Student: The target is a DUF3168 domain-containing protein: MIEAKINDTLKTLCDGRISPLVAEQGTQKPYICYTKVSEVYGDVMSGQSYVTYCFQIDVYAKTLFDAETISKQAYEALKPLKPFNVSNHHDYESDTGLYRATLEFFLLN

The starting binder is: GKLTLEAIMSIKGITILIFTNEKGQKVVVNVKKKEGKPKVKLDAYDDDMIVVNIYSPKEKSKEEVKKNLDKIMDAVEKIIETKGEEEVEIKLN

Predicted complex (target, then binder):
Amino acid sequence: MIEAKINDTLKTLCDGRISPLVAEQGTQKPYICYTKVSEVYGDVMSGQSYVTYCFQIDVYAKTLFDAETISKQAYEALKPLKPFNVSNHHDYESDTGLYRATLEFFLLN
Amino acid sequence: GKLTLEAIMSIKGITILIFTNEKGQKVVVNVKKKEGKPKVKLDAYDDDMIVVNIYSPKEKSKEEVKKNLDKIMDAVEKIIETKGEEEVEIKLN
Repeated sequence: MIEAKINDTLKTLCDGRISPLVAEQGTQKPYICYTKVSEVYGDVMSGQSYVTYCFQIDVYAKTLFDAETISKQAYEALKPLKPFNVSNHHDYESDTGLYRATLEFFLLN
Repeated sequence: GKLTLEAIMSIKGITILIFTNEKGQKVVVNVKKKEGKPKVKLDAYDDDMIVVNIYSPKEKSKEEVKKNLDKIMDAVEKIIETKGEEEVEIKLN
């Protein structure tokens, strides 16, 4: 299952504070959330079926530097899964006082 | 090498074509919206998988991409053949 591969790939980061979708209240910083944003099956011409996933990885940290650094580490760890259409951005979440580095990418399965 | 179309899909406004080439590599072609003149770029390359991006100023649906399939295949073969060392231009109808 693709979510398990994402979790296993990222679990060495943030002391294992890796959560699907949302982290539990009180989670220590920094932490990572991952989301399967979409899943689309291809129109098959012959034989094999193909699925494309769109994933979002959000790194939450007290500083922008930490958020971006951990996001880069996540990207490097994900490379064996051959992500494509990779993009990133960051923002500041005023409600929590945290920086968020977001990595988006597609995976083919 | 010659390309065999395996699958086509649209996800997040991107139309993706999956080909297999003569070497058995998977060739993933993304048709993306980007301002400017249309062009083709080799994004990633290894023994198992090649990623090619085709940029168009207008978003292209699966149906529109299918209408341009021959042009896309020709452009993709060229960018792979040159290993992305030459820019390849394309015009999508």

Tutor: All structures and binding effects here are computed rather than measured, so they may be mistaken.

Student: What does M9R+I14Y+K62R do to the binder?

Tutor: It brings a large predicted loss. Originally, Met9 rests on target Gly42 and Thr52, Ile14 touches target Phe106, and Lys62 forms a salt bridge with target Asp43. The mutant has no reliable docked structure, so its contacts cannot reveal which mutation is responsible.

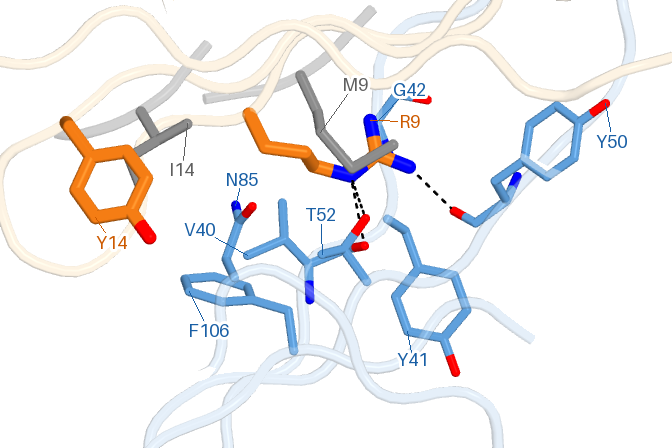
M9R and I14Y near target Gly42, Thr52 and Phe106, with old side chains gray, new ones orange and target residues blue. Here and below, any dashes link polar atoms that lie close in one sampled model; only those that persist from model to model count as bonds in the text.

Student: And M9D alone?

Tutor: The modelled interaction gets much weaker. Asp9, in the binder's first strand, touches target Val40 and Gly42 and hydrogen-bonds to Thr52, while binder Ile16 loses target Phe84. The new bond probably cannot repay the cost of partly burying a charge where methionine lay.

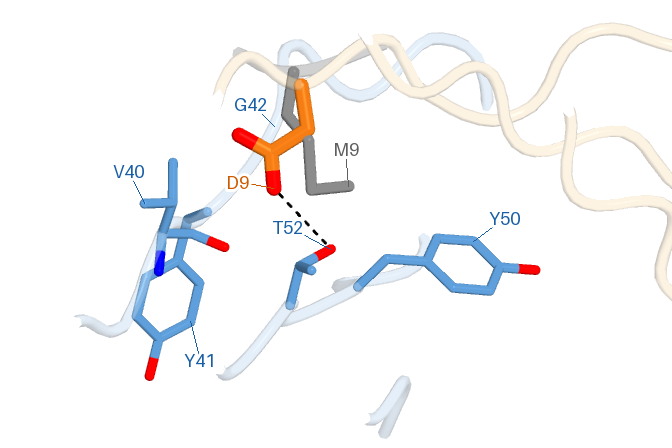
M9D with target Val40, Gly42 and Thr52.

Student: How about E6L+A7S+I14A?

Tutor: That design underperforms in silico. Leu6 keeps Glu6's contacts with target Met45 and Tyr50 and adds a backbone bond to Ser46. Ser7 trades alanine's Tyr50 contact for a hydrogen bond to the target's Asp43 backbone. In the second strand, Ala14 hardly reaches target Phe106. That lost packing may matter, but the effects are entangled.

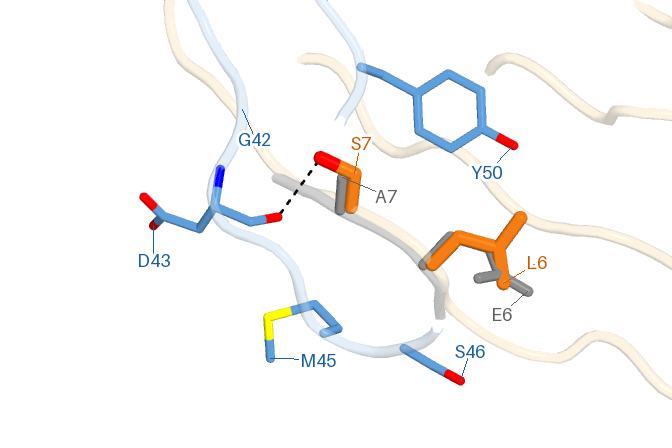
E6L and A7S with target Asp43, Met45, Ser46 and Tyr50.

Student: What about E6W?

Tutor: It is predicted to be deleterious. Trp6 keeps the backbone bond to target Met45, still lies against Tyr50 and also touches Ser46. The contacts offer no explanation for the loss.

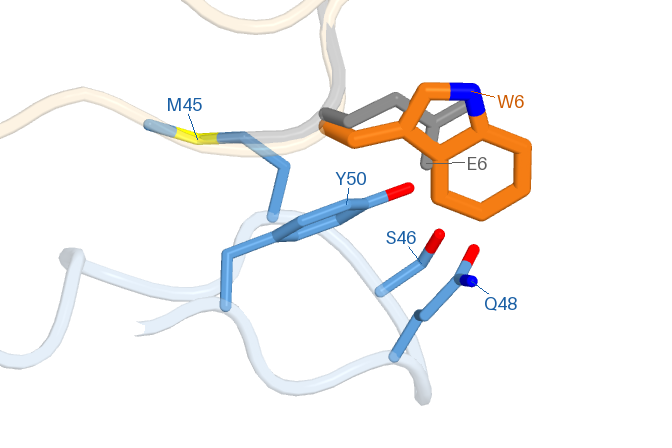
E6W with target Met45, Ser46 and Tyr50.

Student: How does L5Y+K12R fare?

Tutor: It gives a predicted gain and becomes the parent sequence. Tyr5 lies against target Met45, as leucine did. In the loop after the first strand, Arg12 keeps lysine's contacts with target Cys54 and Phe106 and also reaches Val37. Binder Asp46 additionally nestles against target Lys82. Arginine's broader reach may help, though neither mutation is tested alone.

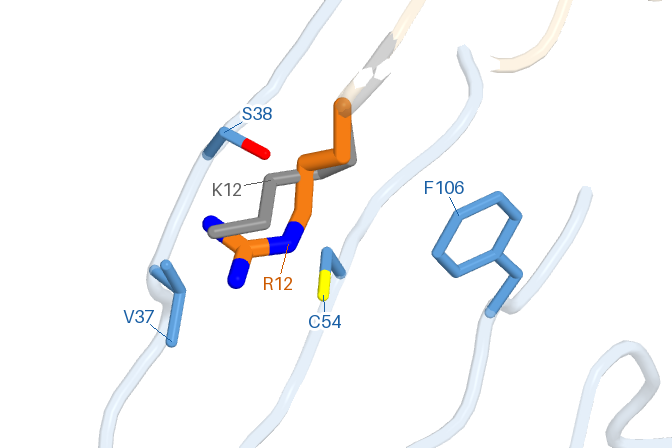
K12R with target Val37, Cys54 and Phe106.

Student: What if A7S comes by itself?

Tutor: The modelled interaction gets stronger, and Ser7 joins the parent sequence. It retains alanine's contact with target Tyr50 while hydrogen-bonding to the Asp43 backbone. Binder Tyr5 and Glu6 gain backbone bonds to target Ser46, and Glu6 also bonds to Tyr50. The small hydroxyl seems to settle the strand against this target loop.

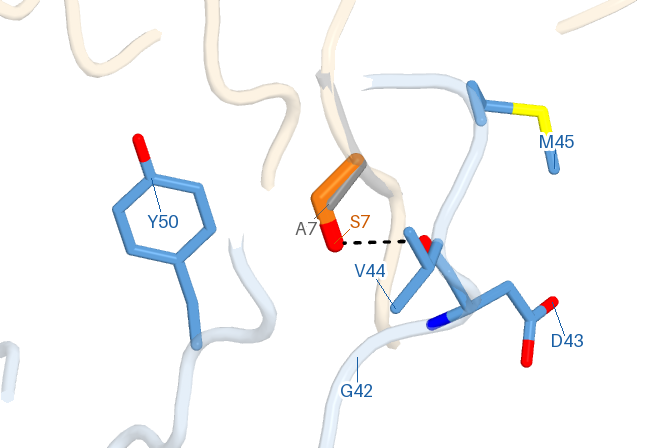
A7S with target Asp43 and Tyr50.

Student: And I11V, further along that strand?

Tutor: It is predicted to be neutral, so Ile11 stays. Valine, shorter by a carbon, loses target Ser38 but keeps Val40, Thr52 and Phe106, which are presumably the contacts that matter more.

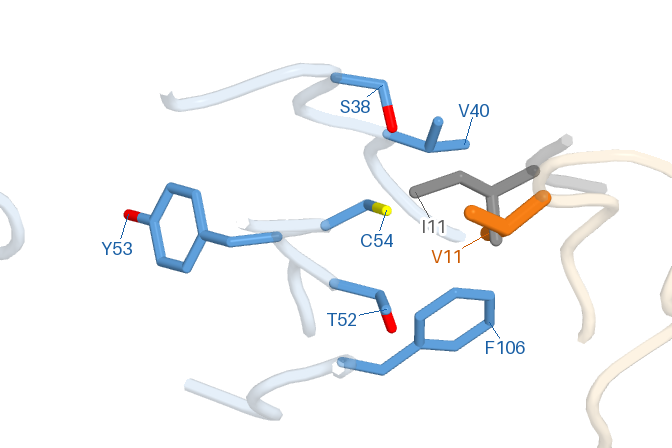
I11V with target Ser38, Val40, Thr52 and Phe106.

Student: What comes of E6D+V51R?

Tutor: A predicted loss. The shorter Asp6 keeps the backbone bonds and hydrogen-bonds to target Ser46, but lets go of Tyr50. In the fifth strand, Arg51 touches target Phe84 as valine did. Elsewhere, binder Val28 loses Phe84 and Ile16 gains target Thr52. Poorer coverage of either aromatic ring could be responsible.

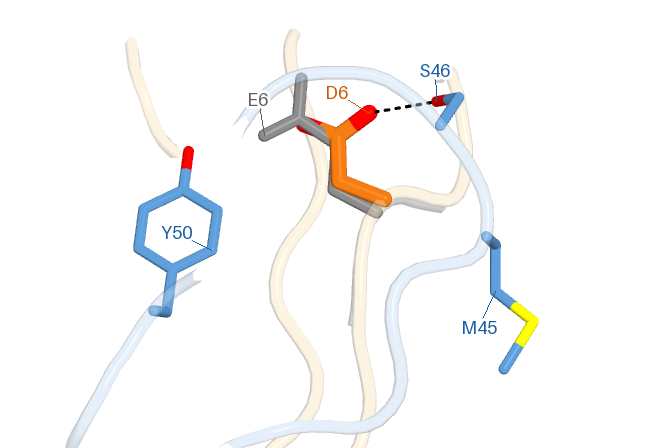
E6D with target Met45, Ser46 and Tyr50.

Student: How does S7G+N53H compare?

Tutor: It underperforms badly in silico. Gly7 loses serine's hold on target Asp43 and Tyr50, and the neighbouring bonds that arrived with Ser7 disappear. Binder position 53 only grazes target Asn85, before and after. Glycine, flexible and lacking a hydroxyl, is therefore the likelier cause.

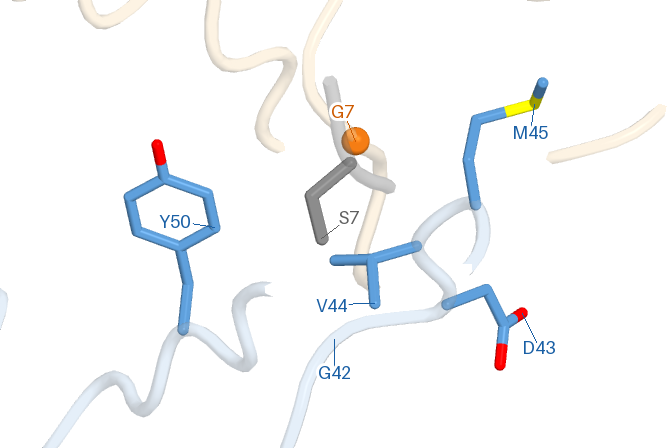
S7G with target Asp43, Val44 and Tyr50.

Student: What about Y5L+I8V+K66Q?

Tutor: This combination outperforms the parent sequence in silico and replaces it. The restored Leu5 keeps tyrosine's contacts with target Met45 and Ser46. Val8 preserves the backbone bond to target Asp43, but its side chain now meets Met45 instead of Asp43. In the helix, position 66 goes from brushing target Asp43 to brushing Met45. Valine's nonpolar pairing plausibly helps, although no design isolates it.

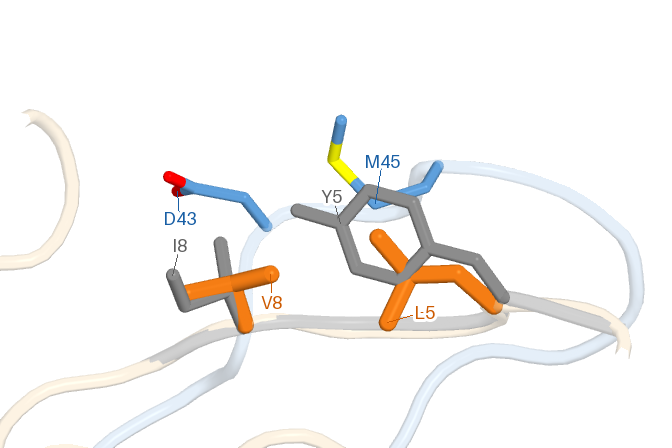
I8V and Y5L with target Asp43 and Met45.

Student: And S7Q+M9Q?

Tutor: The pair is predicted to be harmful. Gln7 touches target Gly42, Val44 and Tyr50, and bonds to the backbone of Tyr50 instead of Asp43. Gln9 touches target Val40 and Gly42 and replaces methionine's packing on Thr52 with a hydrogen bond. Binder Lys26, Asn30 and Lys32 gain packing too, yet the added contacts apparently cannot make up for what serine and methionine supply.

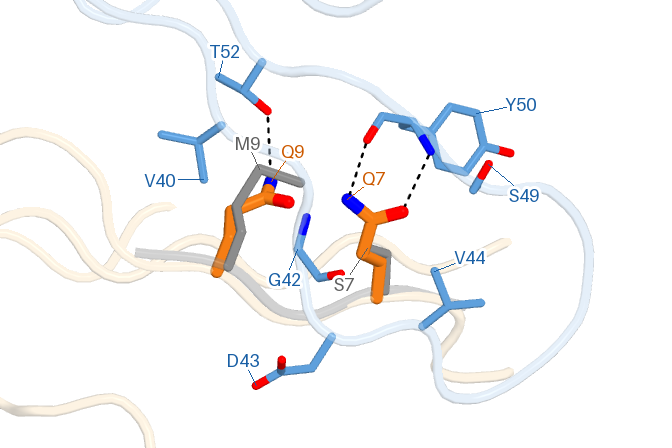
S7Q and M9Q with target Gly42, Asp43, Tyr50 and Thr52.

Student: What happens with E6D+V8P?

Tutor: The modelled interaction weakens sharply. Pro8 has no stable target contact, Asp6 loses the backbone bonds to target Met45 and Ser46, and binder Leu5 and Ser7 lose their hydrogen bonds as well. Proline lacks a backbone NH and suits strand pairing poorly, so it probably peels this stretch away. A new salt bridge from binder Arg12 to target Glu104 does not rescue the design.

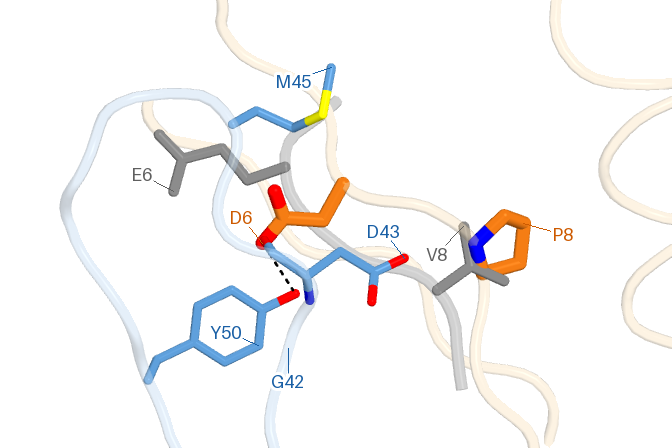
E6D and V8P with target Asp43, Met45 and Tyr50, the old binder overlaid on the new pose.

Student: How about E6L+V8I?

Tutor: These are predicted to be deleterious together. Leu6 keeps its backbone bonds and packing but cannot hydrogen-bond to target Tyr50. Ile8 touches both Asp43 and Met45 on the target. Binder Leu5 loses its bond to target Ser46, and Ser7 slips off Tyr50. Either mutation might disturb this close fit.

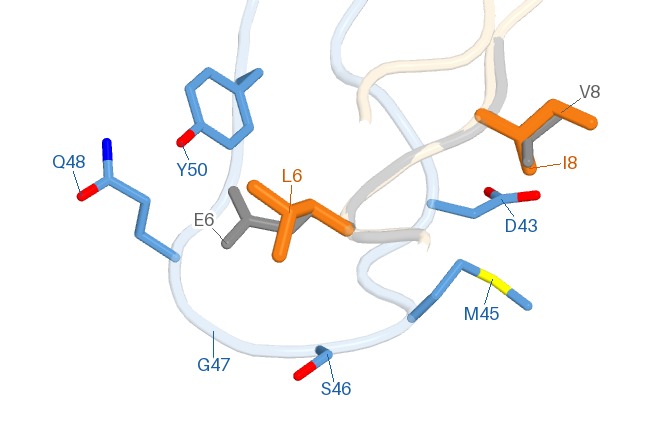
E6L and V8I with target Asp43, Met45, Ser46 and Tyr50.

Student: What does L5I+S7R+S10I give?

Tutor: A large predicted loss. In the parent sequence, Leu5 and Ser7 hold the target's Asp43 to Ser46 stretch, while Ser10 only skims target Val40. Arginine may be too bulky for serine's place, but with no trustworthy mutant pose that remains a guess.

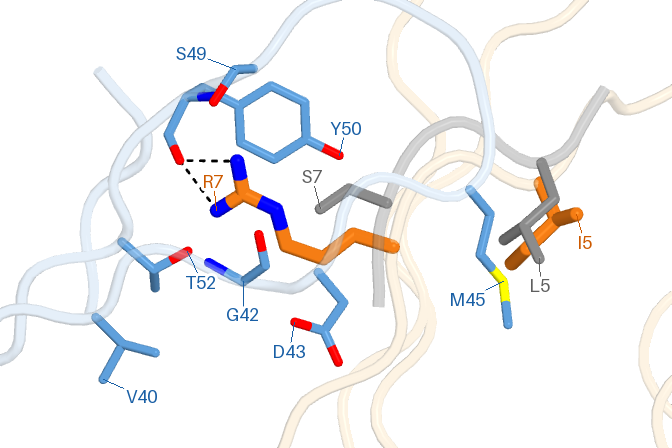
S7R and L5I near target Asp43, Met45 and Tyr50.

Student: And V51N?

Tutor: It is predicted to be harmless, with no gain, so Val51 stays. Asparagine still touches target Phe84, and binder Lys32 adds packing against target Asn85. This position seems to tolerate a small polar side chain.

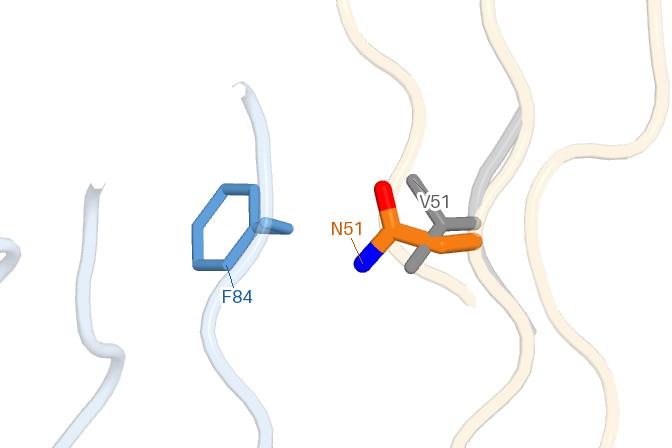
V51N with target Phe84.

Student: How does M9Q+K32E+N53D fare?

Tutor: It underperforms heavily in silico. Gln9 again swaps packing on target Thr52 for a hydrogen bond. In the third strand, Glu32 loses lysine's bond to target Asn85, which position 53 still only grazes. Binder Ile11 and Arg12 lose target Ser38 and Val37, respectively. Several weakened patches probably add up, outweighing binder Lys26's new contact with target Leu108.

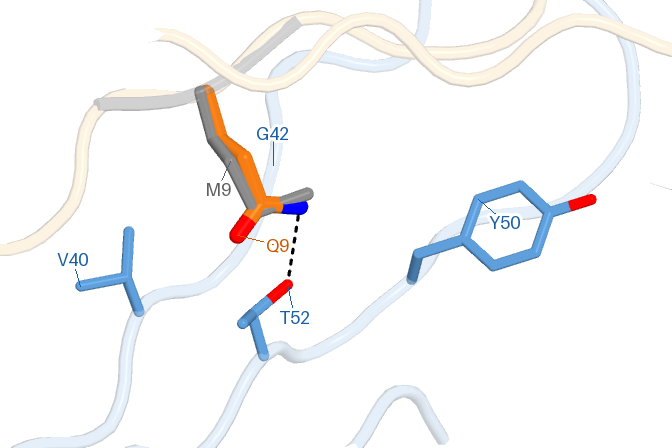
M9Q with target Gly42 and Thr52.

Student: Which design is best overall?

Tutor: The parent sequence, carrying A7S+I8V+K12R+K66Q, with position 5 back to leucine. It shows a large predicted gain over the start, with a confidently modelled interface.

Its sequence is: GKLTLESVMSIRGITILIFTNEKGQKVVVNVKKKEGKPKVKLDAYDDDMIVVNIYSPKEKSKEEVQKNLDKIMDAVEKIIETKGEEEVEIKLN

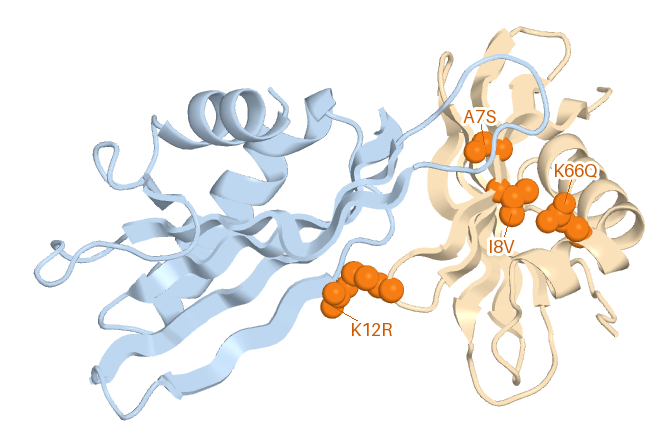
The final complex, with the target pale blue, the binder pale orange and side chains differing from the start as orange spheres.

Student: So what does this target want from a binder?

Tutor: The predictions favor a first strand whose residues 5 to 8 bond to the target loop at Asp43, Met45 and Ser46. Ser7 has the clearest support, with its small hydroxyl reaching the Asp43 backbone. Glu6 suits target Tyr50, and nonpolar Leu5 and Val8 cover target Met45.

Further along, they favor methionine at binder position 9 against target Gly42 and Thr52, and isoleucine or valine at 11 against target Val40 and Phe106. Arg12, reaching target Val37, is promising but never isolated.

The best model also lays binder Ile14, Ile16, Ile18 and Val28 over target Phe84, Phe106 and Leu108. Binder Asn30 and Lys32 bond to target Asn85, Asp46 and Asp48 pair with target Lys82, and Lys62 pairs with target Asp43. None of these is varied alone.

The predictions argue against aspartate at binder position 9 and tryptophan at 6. Less certainly, because the mutations come in combinations, they disfavor other replacements at those positions, proline at 8, and glycine or long side chains at 7. Extra contacts are no guarantee of a predicted gain.